# Mutating a nanobody against Lactobacillus johnsonii acylphosphatase

Target acylphosphatase: MKTVTMRVTGLVQGVGFRWTTQMIAQELGITGTVKNNPDGSVSIVAQGDELPLEHFIKKIKASPSVAAHVDHVDLKIIPNTEKFTRFSVVY

Starting nanobody, numbered sequentially along the chain: QLQLVESGGGLVQAGGSLRLSCTASGSANVMGWFRQGPGKEREFVAYIIVSGGITYYADSVKGRFTISRDNAKNTLYLQMNSLKSEDTAVYYCAAEVLRGGQSYDVWGKGTRVTVSS

Predicted complex (target, then binder):
């Protein structure tokens, strides 16, 4: 099990990106959070087994919907200090 | 602020159809439907981008459900056809509002759909 953070920039707010991200996470068994940032970027915390997590990251980088456009993903692996039981949109 | 009121839920036989409505008190960037079945977490159903009308559906409902919007009435619809017992859930209308560099989600109180065999 790994935990990553992703700071996603591009056309990613007001386009259903958080909802699509949550859907993909639920389908892959990924837990964590997604939130819109004041600067227009989106922050994701994703926790899961290595292979599903790699699939999740790939889907996010490829822009998960036609309305969104992902320009850059700043990805970091972080310690498993917090356990997530679901994938939540947060504020 | 923005309020969402769902209606149209009820009891329906498997294979039947039902149309849900959601009236919004103002404008939003994205509107959509989620559902929560017994003992399950809330899951995405469909959304529509208000500007331009781009739609997106969960695989479990694709081909059976249609999301649409009447812009003049600020009303979102979910036409549900070929209903299955697994579609039994409380259905929630949701909106994403992007205003002044801030964004937030608004949720309705939900409308219950029960699909019987």
């Amino acid at each position: 099990m790994k935990t990553v953070t992703m700071r996603v920039t591009g056309l990613v707010q007001g386009v259903g990106f958080r909802w699509t991200t949550q859907m993909i996470a639920q389908e892959l068994g990924i837990t964590g959070t997604v939130k819109n940032n004041p600067d227009g970027s989106v922050s994701i915390v994703a926790q899961g087994d290595e292979l599903p997590l790699e699939h999740f990251i790939k889907k996010i980088k490829a822009s998960p919907s036609v309305a969104a456009h992902v320009d850059h993903v700043d990805l970091k692996i972080i310690p498993n200090t917090e356990k997530f039981t679901r994938f939540s949109v947060v504020y | 602020q923005l309020q969402l009121v769902e209606s149209g839920g009820g009891l329906v036989q498997a294979g039947g159809s039902l149309r849900l409505s959601c009236t919004a008190s103002g404008s939003a960037n994205v509107m959509g439907w989620f559902r929560q079945g017994p003992g399950k977490e809330r899951e995405f159903v469909a959304y529509i981008i208000v500007s331009g009308g781009i739609t997106y559906y969960a695989d479990s409902v694709k081909g059976r459900f249609t999301i649409s919007r009447d812009n003049a009435k600020n009303t979102l619809y979910l036409q549900m056809n070929s209903l299955k017992s697994e579609d039994t859930a409380v259905y929630y209308c949701a909106a994403e509002v992007l205003r002044g560099g801030q964004s937030y989600d608004v949720w309705g109180k939900g409308t219950r759909v029960t699909v019987s065999s």

All structures and binding outcomes here are computational estimates, and none has been measured.

## L98P

I'm worried L98P might wreck binding. Should I be?

Prediction: Yes, binding is expected to worsen. L98, in the binder's CDR3 loop, rests against target loop residues Q13 and G14, whereas proline makes no lasting contact. Nearby, binder E96 loses its hydrogen bond to target N36, so proline's constrained backbone may also disturb its neighbours. The starting design remains the baseline.

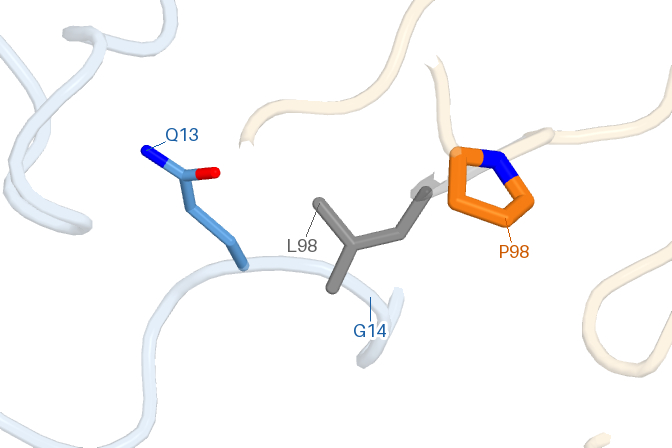
L98P beside target Q13 and G14, with the old side chain gray, the new one orange and target residues blue. In every panel, a dashed line is a polar contact in that particular model; the text goes by what most predictions agree on, which may be fewer bonds.

## I54W+D105K

Hypothetically, would I54W+D105K make this nanobody worse at binding the target or better?

Prediction: Far worse, with no reliable bound position in the model. Binder I54 only grazes target V66, but D105 in CDR3 forms a salt bridge with target R18 and hydrogen bonds to W19 and Y91. Placing a positive lysine beside that arginine is a plausible cause, although the bulky tryptophan could contribute. Neither mutation is kept.

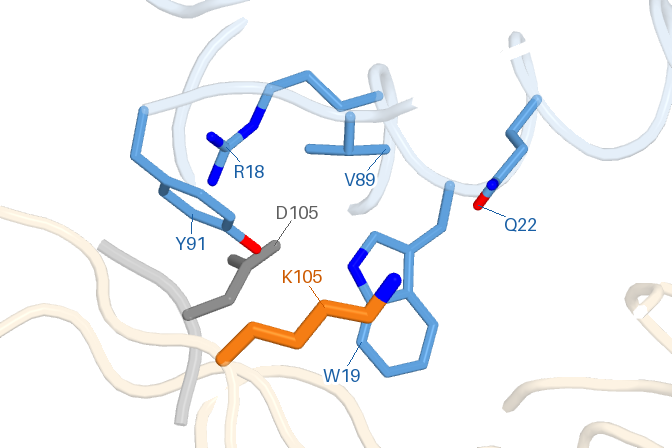
D105K with target R18, W19, Q22, V89 and Y91.

## Y104F

Does Y104F render the nanobody less effective at binding the target?

Prediction: Yes, it is modelled as far less effective. Binder Y104 only brushes target Y91, and phenylalanine removes just a hydroxyl, yet the variant cannot be placed on the target with confidence. The contacts do not explain so large a loss. The baseline keeps Y104.

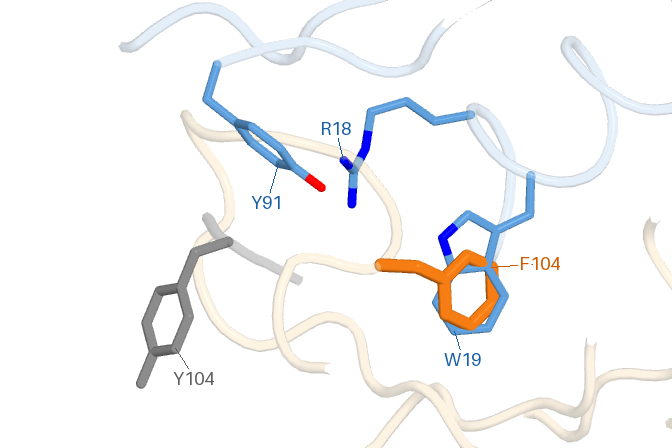
The Y104F variant laid onto the baseline's pose, with target R18, W19 and Y91.

## Y47L+Y56M

I'm worried Y47L+Y56M might wreck binding. Should I be?

Prediction: No, the pair is expected to enhance it. These binder positions flank CDR2. Y47 lies against target G16 and W19 and hydrogen bonds to T20 and S65, while leucine keeps only the W19 contact. Y56 meets target T20 and M23, while methionine meets T20 and S65.

Slimmer nonpolar side chains may fit this helix and loop well enough to outweigh the lost hydrogen bonds, though neither mutation can be credited separately. Both enter the baseline.

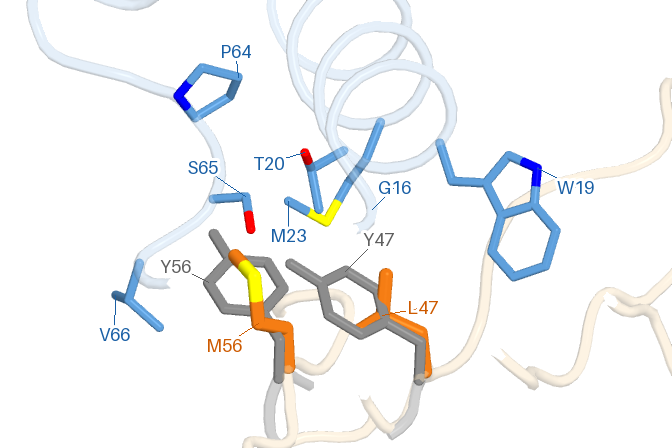
Y47L+Y56M with target G16, W19, T20, M23 and the P64 to V66 stretch.

## V30I+M56S

Would V30I+M56S make this nanobody worse at binding or better?

Prediction: Far worse, by computation. In the binder's CDR1, isoleucine retains valine's contacts with target G14, V15 and W19 but loses G16. Serine at binder position 56 hardly reaches target T20 and gives up S65. Hydrogen bonds also vanish from binder E41 to target Q26, and from binder E96 to target G14 and N36. Crowding at 30, a gap at 56 or both could be responsible. The pair is discarded.

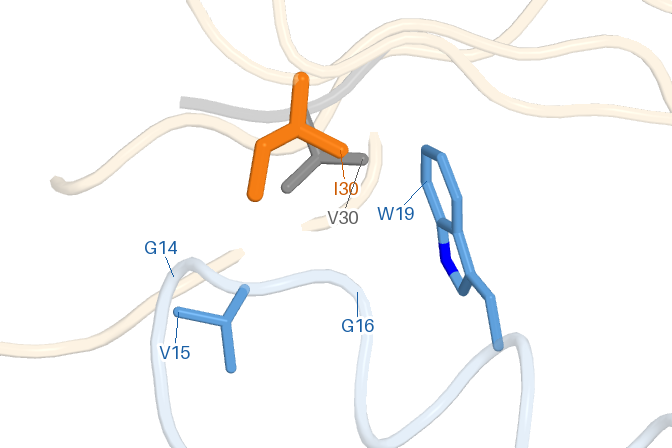
V30I with target G14, V15, G16 and W19.

## E96N

Does E96N make the nanobody a less effective binder?

Prediction: Yes, it is expected to be less effective. E96 in CDR3 forms a salt bridge with target R18 and hydrogen bonds to N36 and the G14 backbone. The shorter, neutral asparagine keeps only a contact with target W19, and binder D105 loses its hold on that tryptophan. Charge and reach probably both matter, and E96 stays.

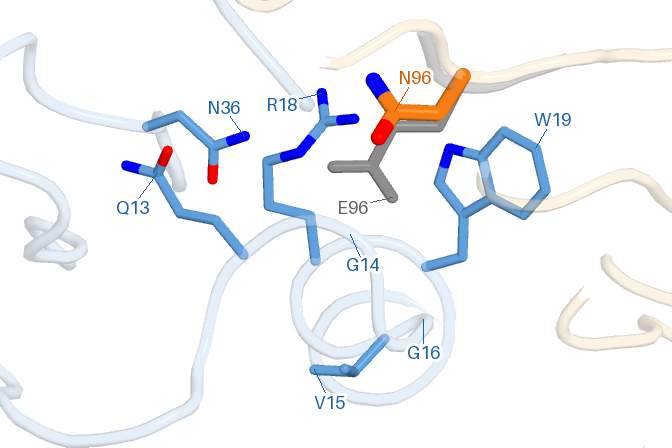
E96N with target Q13 to G16, R18, W19 and N36.

## G101K

Should I worry that G101K might wreck binding?

Prediction: No, binding is predicted to improve. G101 in the binder's CDR3 only skims target P38, while lysine reaches the adjacent D39. A long, positive side chain plausibly suits this acidic spot on the target loop, although no salt bridge is modelled. G101K joins the baseline.

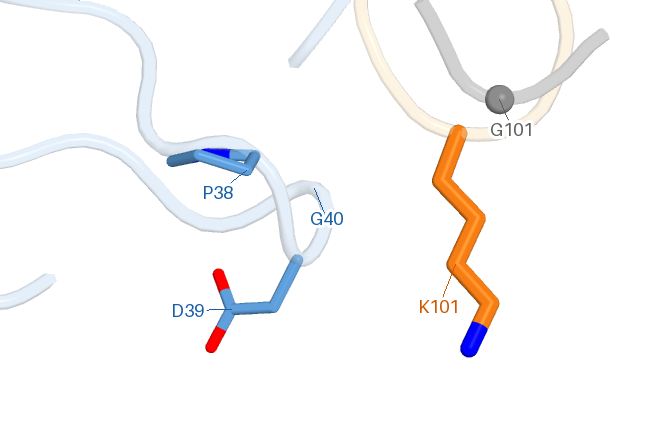
G101K with target P38, D39 and G40, the previous binder laid onto the new pose.

## A94D

Hypothetically, would A94D make binding worse or better?

Prediction: Far worse in the model. Binder A94, at the base of CDR3, sits against W19 on the target helix. Aspartate scarcely meets that ring, and binder V30 and E96 lose contact with it too, although binder W107 gains it. Binder M56 also leaves target S65. A charged group is probably costly in the nonpolar surroundings of this tryptophan. A94 is retained.

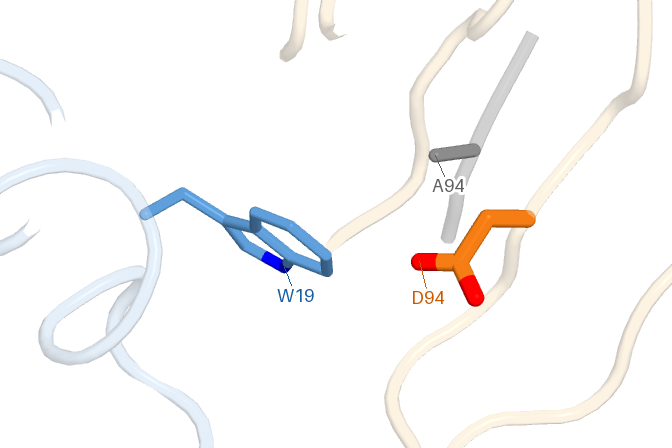
A94D beside target W19.

## I54A

Does I54A render the nanobody less effective at binding the target?

Prediction: No, it is computed to be more effective. In the current baseline, I54 in CDR2 leans against target V66, which alanine only just reaches. Reduced contact does not itself explain the gain, though a smaller side chain may let the surrounding residues settle more comfortably. I54A is carried forward.

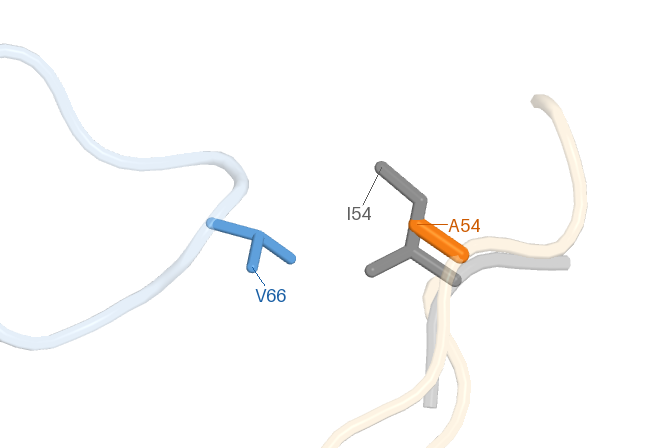
I54A beside target V66.

## L98Y

I'm worried L98Y might spoil binding. Should I be?

Prediction: Yes, binding is predicted to worsen. Tyrosine preserves leucine's contact with target Q13, adds a hydrogen bond to its backbone and also touches G14. However, binder K101 loses target D39. The larger ring may shift CDR3, buying local contacts at a cost farther along the loop. The baseline keeps L98.

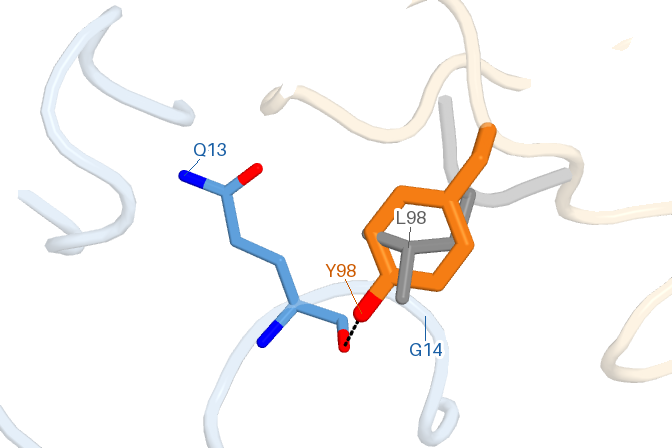
L98Y with target Q13 and G14.

## G32S

Would G32S make this nanobody worse at binding the target or better?

Prediction: Worse, as modelled. G32, in the binder strand following CDR1, has only marginal contact with target W19. Serine meets the ring directly, but binder L47 loses it. Glycine's lack of a side chain may leave room that the tryptophan needs in order to seat properly. G32 stays.

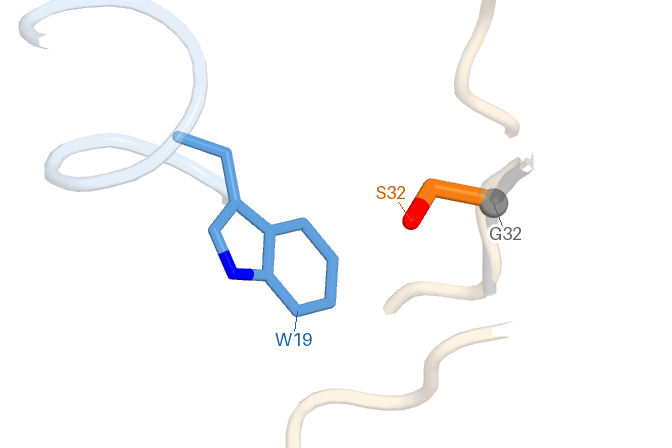
G32S beside target W19.

## E96D

Does E96D leave the nanobody less effective at binding?

Prediction: Yes, weaker binding is expected. In this baseline, binder E96 hydrogen bonds to the backbone of target G14, V15 and G16. Aspartate retains the G16 bond and the salt bridge with target R18, but loses the bonds to G14 and V15. Since the charge is unchanged, glutamate's extra length appears to matter for reaching along this loop. E96 is kept.

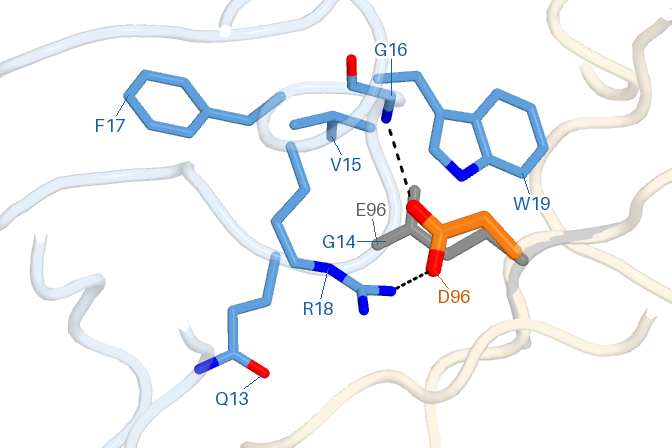
E96D with target residues Q13 through W19.

## V30W

Should I be concerned that V30W might wreck binding?

Prediction: Yes, predicted binding is far worse. Binder V30 nestles against target V15 and W19, while tryptophan touches only W19. Binder A94 loses target W19, binder M56 loses target V66, and binder E96 loses its hydrogen bond to target V15. The large ring seems to wedge the surfaces apart, and the baseline is unchanged.

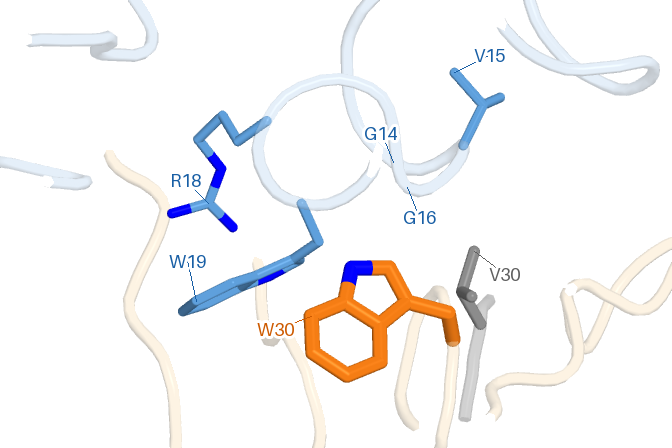
V30W with target G14, V15, G16, R18 and W19.

## M56V

Hypothetically, would M56V make this a worse binder or a better one?

Prediction: A worse one is expected. Binder M56 spans T20 on the target helix and S65 and V66 in a neighbouring loop. Valine reaches only T20. It is also nonpolar, so the loss probably reflects its short, branched shape, which lacks methionine's reach. M56 remains.

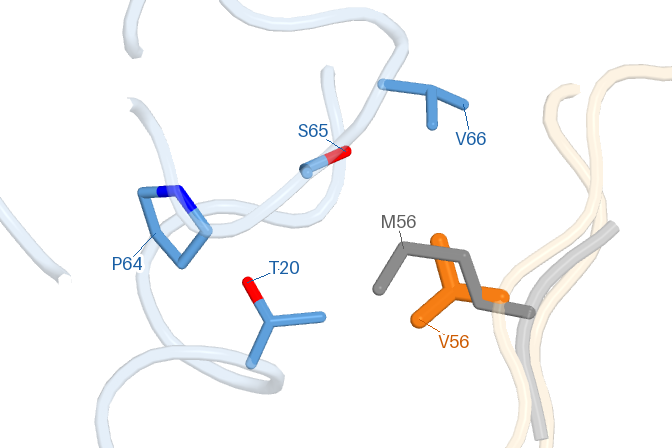
M56V with target T20, P64, S65 and V66.

## V30L

Does V30L render the nanobody less effective at binding the target?

Prediction: Yes, far less effective in the model. Leucine keeps target W19 but trades V15 for G14. Binder N29 and E96 no longer lie snugly against that glycine, and E96 loses its hydrogen bond to target V15. New contacts, including binder I49 with target V15 and binder K101 with target P38, do not compensate. Even one extra carbon seems hard to accommodate here, and V30 stays.

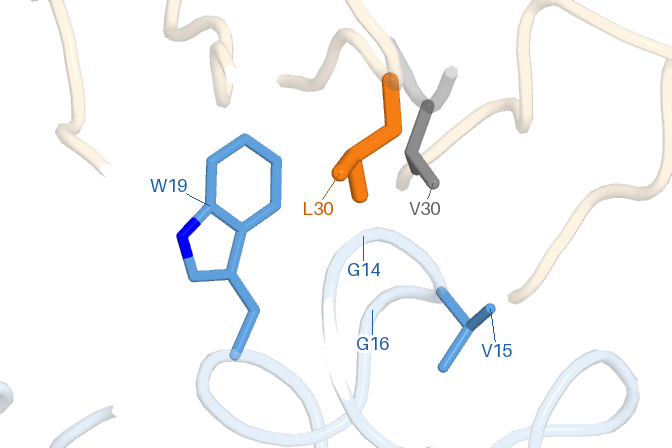
V30L with target G14, V15, G16 and W19.

## E96F

I'm worried E96F might wreck binding. Should I be?

Prediction: Yes, binding is predicted to worsen greatly. Phenylalanine lies against target G14 and R18, but can form neither glutamate's salt bridge nor its hydrogen bonds to the loop backbone. Binder L98 and K101 also lose target Q13 and D39, respectively. Nonpolar contact appears a poor substitute at a site suited to a negative charge. The mutation is dropped.

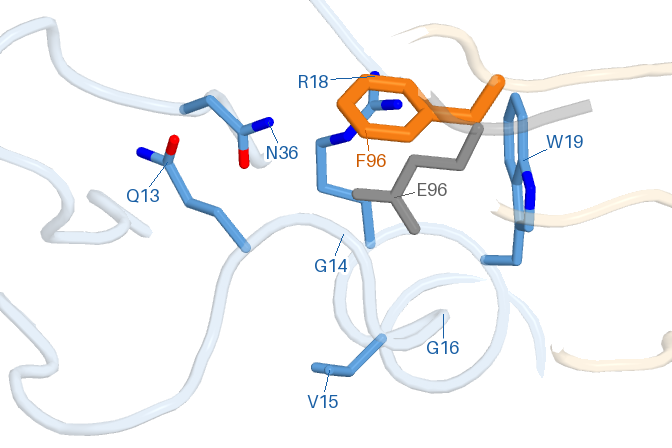
E96F with target Q13 to G16, R18, W19 and N36.

## Q102Y

Would Q102Y make binding to the target worse or better?

Prediction: Neither, as computed binding is about the same. Q102 in the binder's CDR3 touches target Q13 and N37, while tyrosine touches N36 and N37. Exchanging one neighbour for another may be a roughly even trade. The baseline keeps Q102.

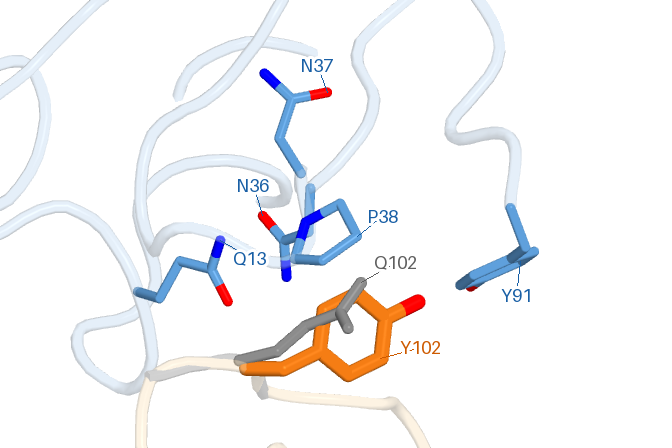
Q102Y with target Q13, N36, N37, P38 and Y91.

## The resulting design

The best design overall carries Y47L+I54A+Y56M+G101K. It is predicted to bind far better than the starting nanobody, and its interface is modelled with confidence.

Final sequence: QLQLVESGGGLVQAGGSLRLSCTASGSANVMGWFRQGPGKEREFVALIIVSGGATMYADSVKGRFTISRDNAKNTLYLQMNSLKSEDTAVYYCAAEVLRGKQSYDVWGKGTRVTVSS

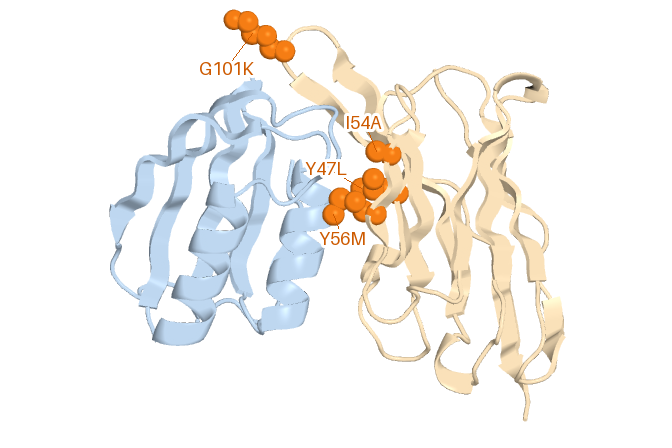
The whole final complex, with the target pale blue, the binder pale orange and side chains that differ from the start as orange spheres.

## What does this target want from a binder?

The predictions favor acidic side chains facing target R18. Binder position 96 does best with glutamate, which also reaches the target backbone from G14 to G16. Binder D105 engages target R18, W19 and Y91, although its replacement is examined only alongside another mutation.

Around target W19, they favor a close, largely nonpolar fit from binder V30, F34, L47 and A94, with G32 leaving room. Toward target S65 and V66, they favor a long, flexible methionine at binder position 56 and a small alanine at 54. In CDR3, leucine is preferred at 98 and lysine at 101, near target D39, while 102 accepts glutamine or tyrosine.

The binder changes to avoid, according to the predictions, are enlarging 30 or 32, putting aspartate at 94, shortening 56, and shortening or neutralizing 96. They also favor keeping tyrosine at 104, despite how little of the target it touches.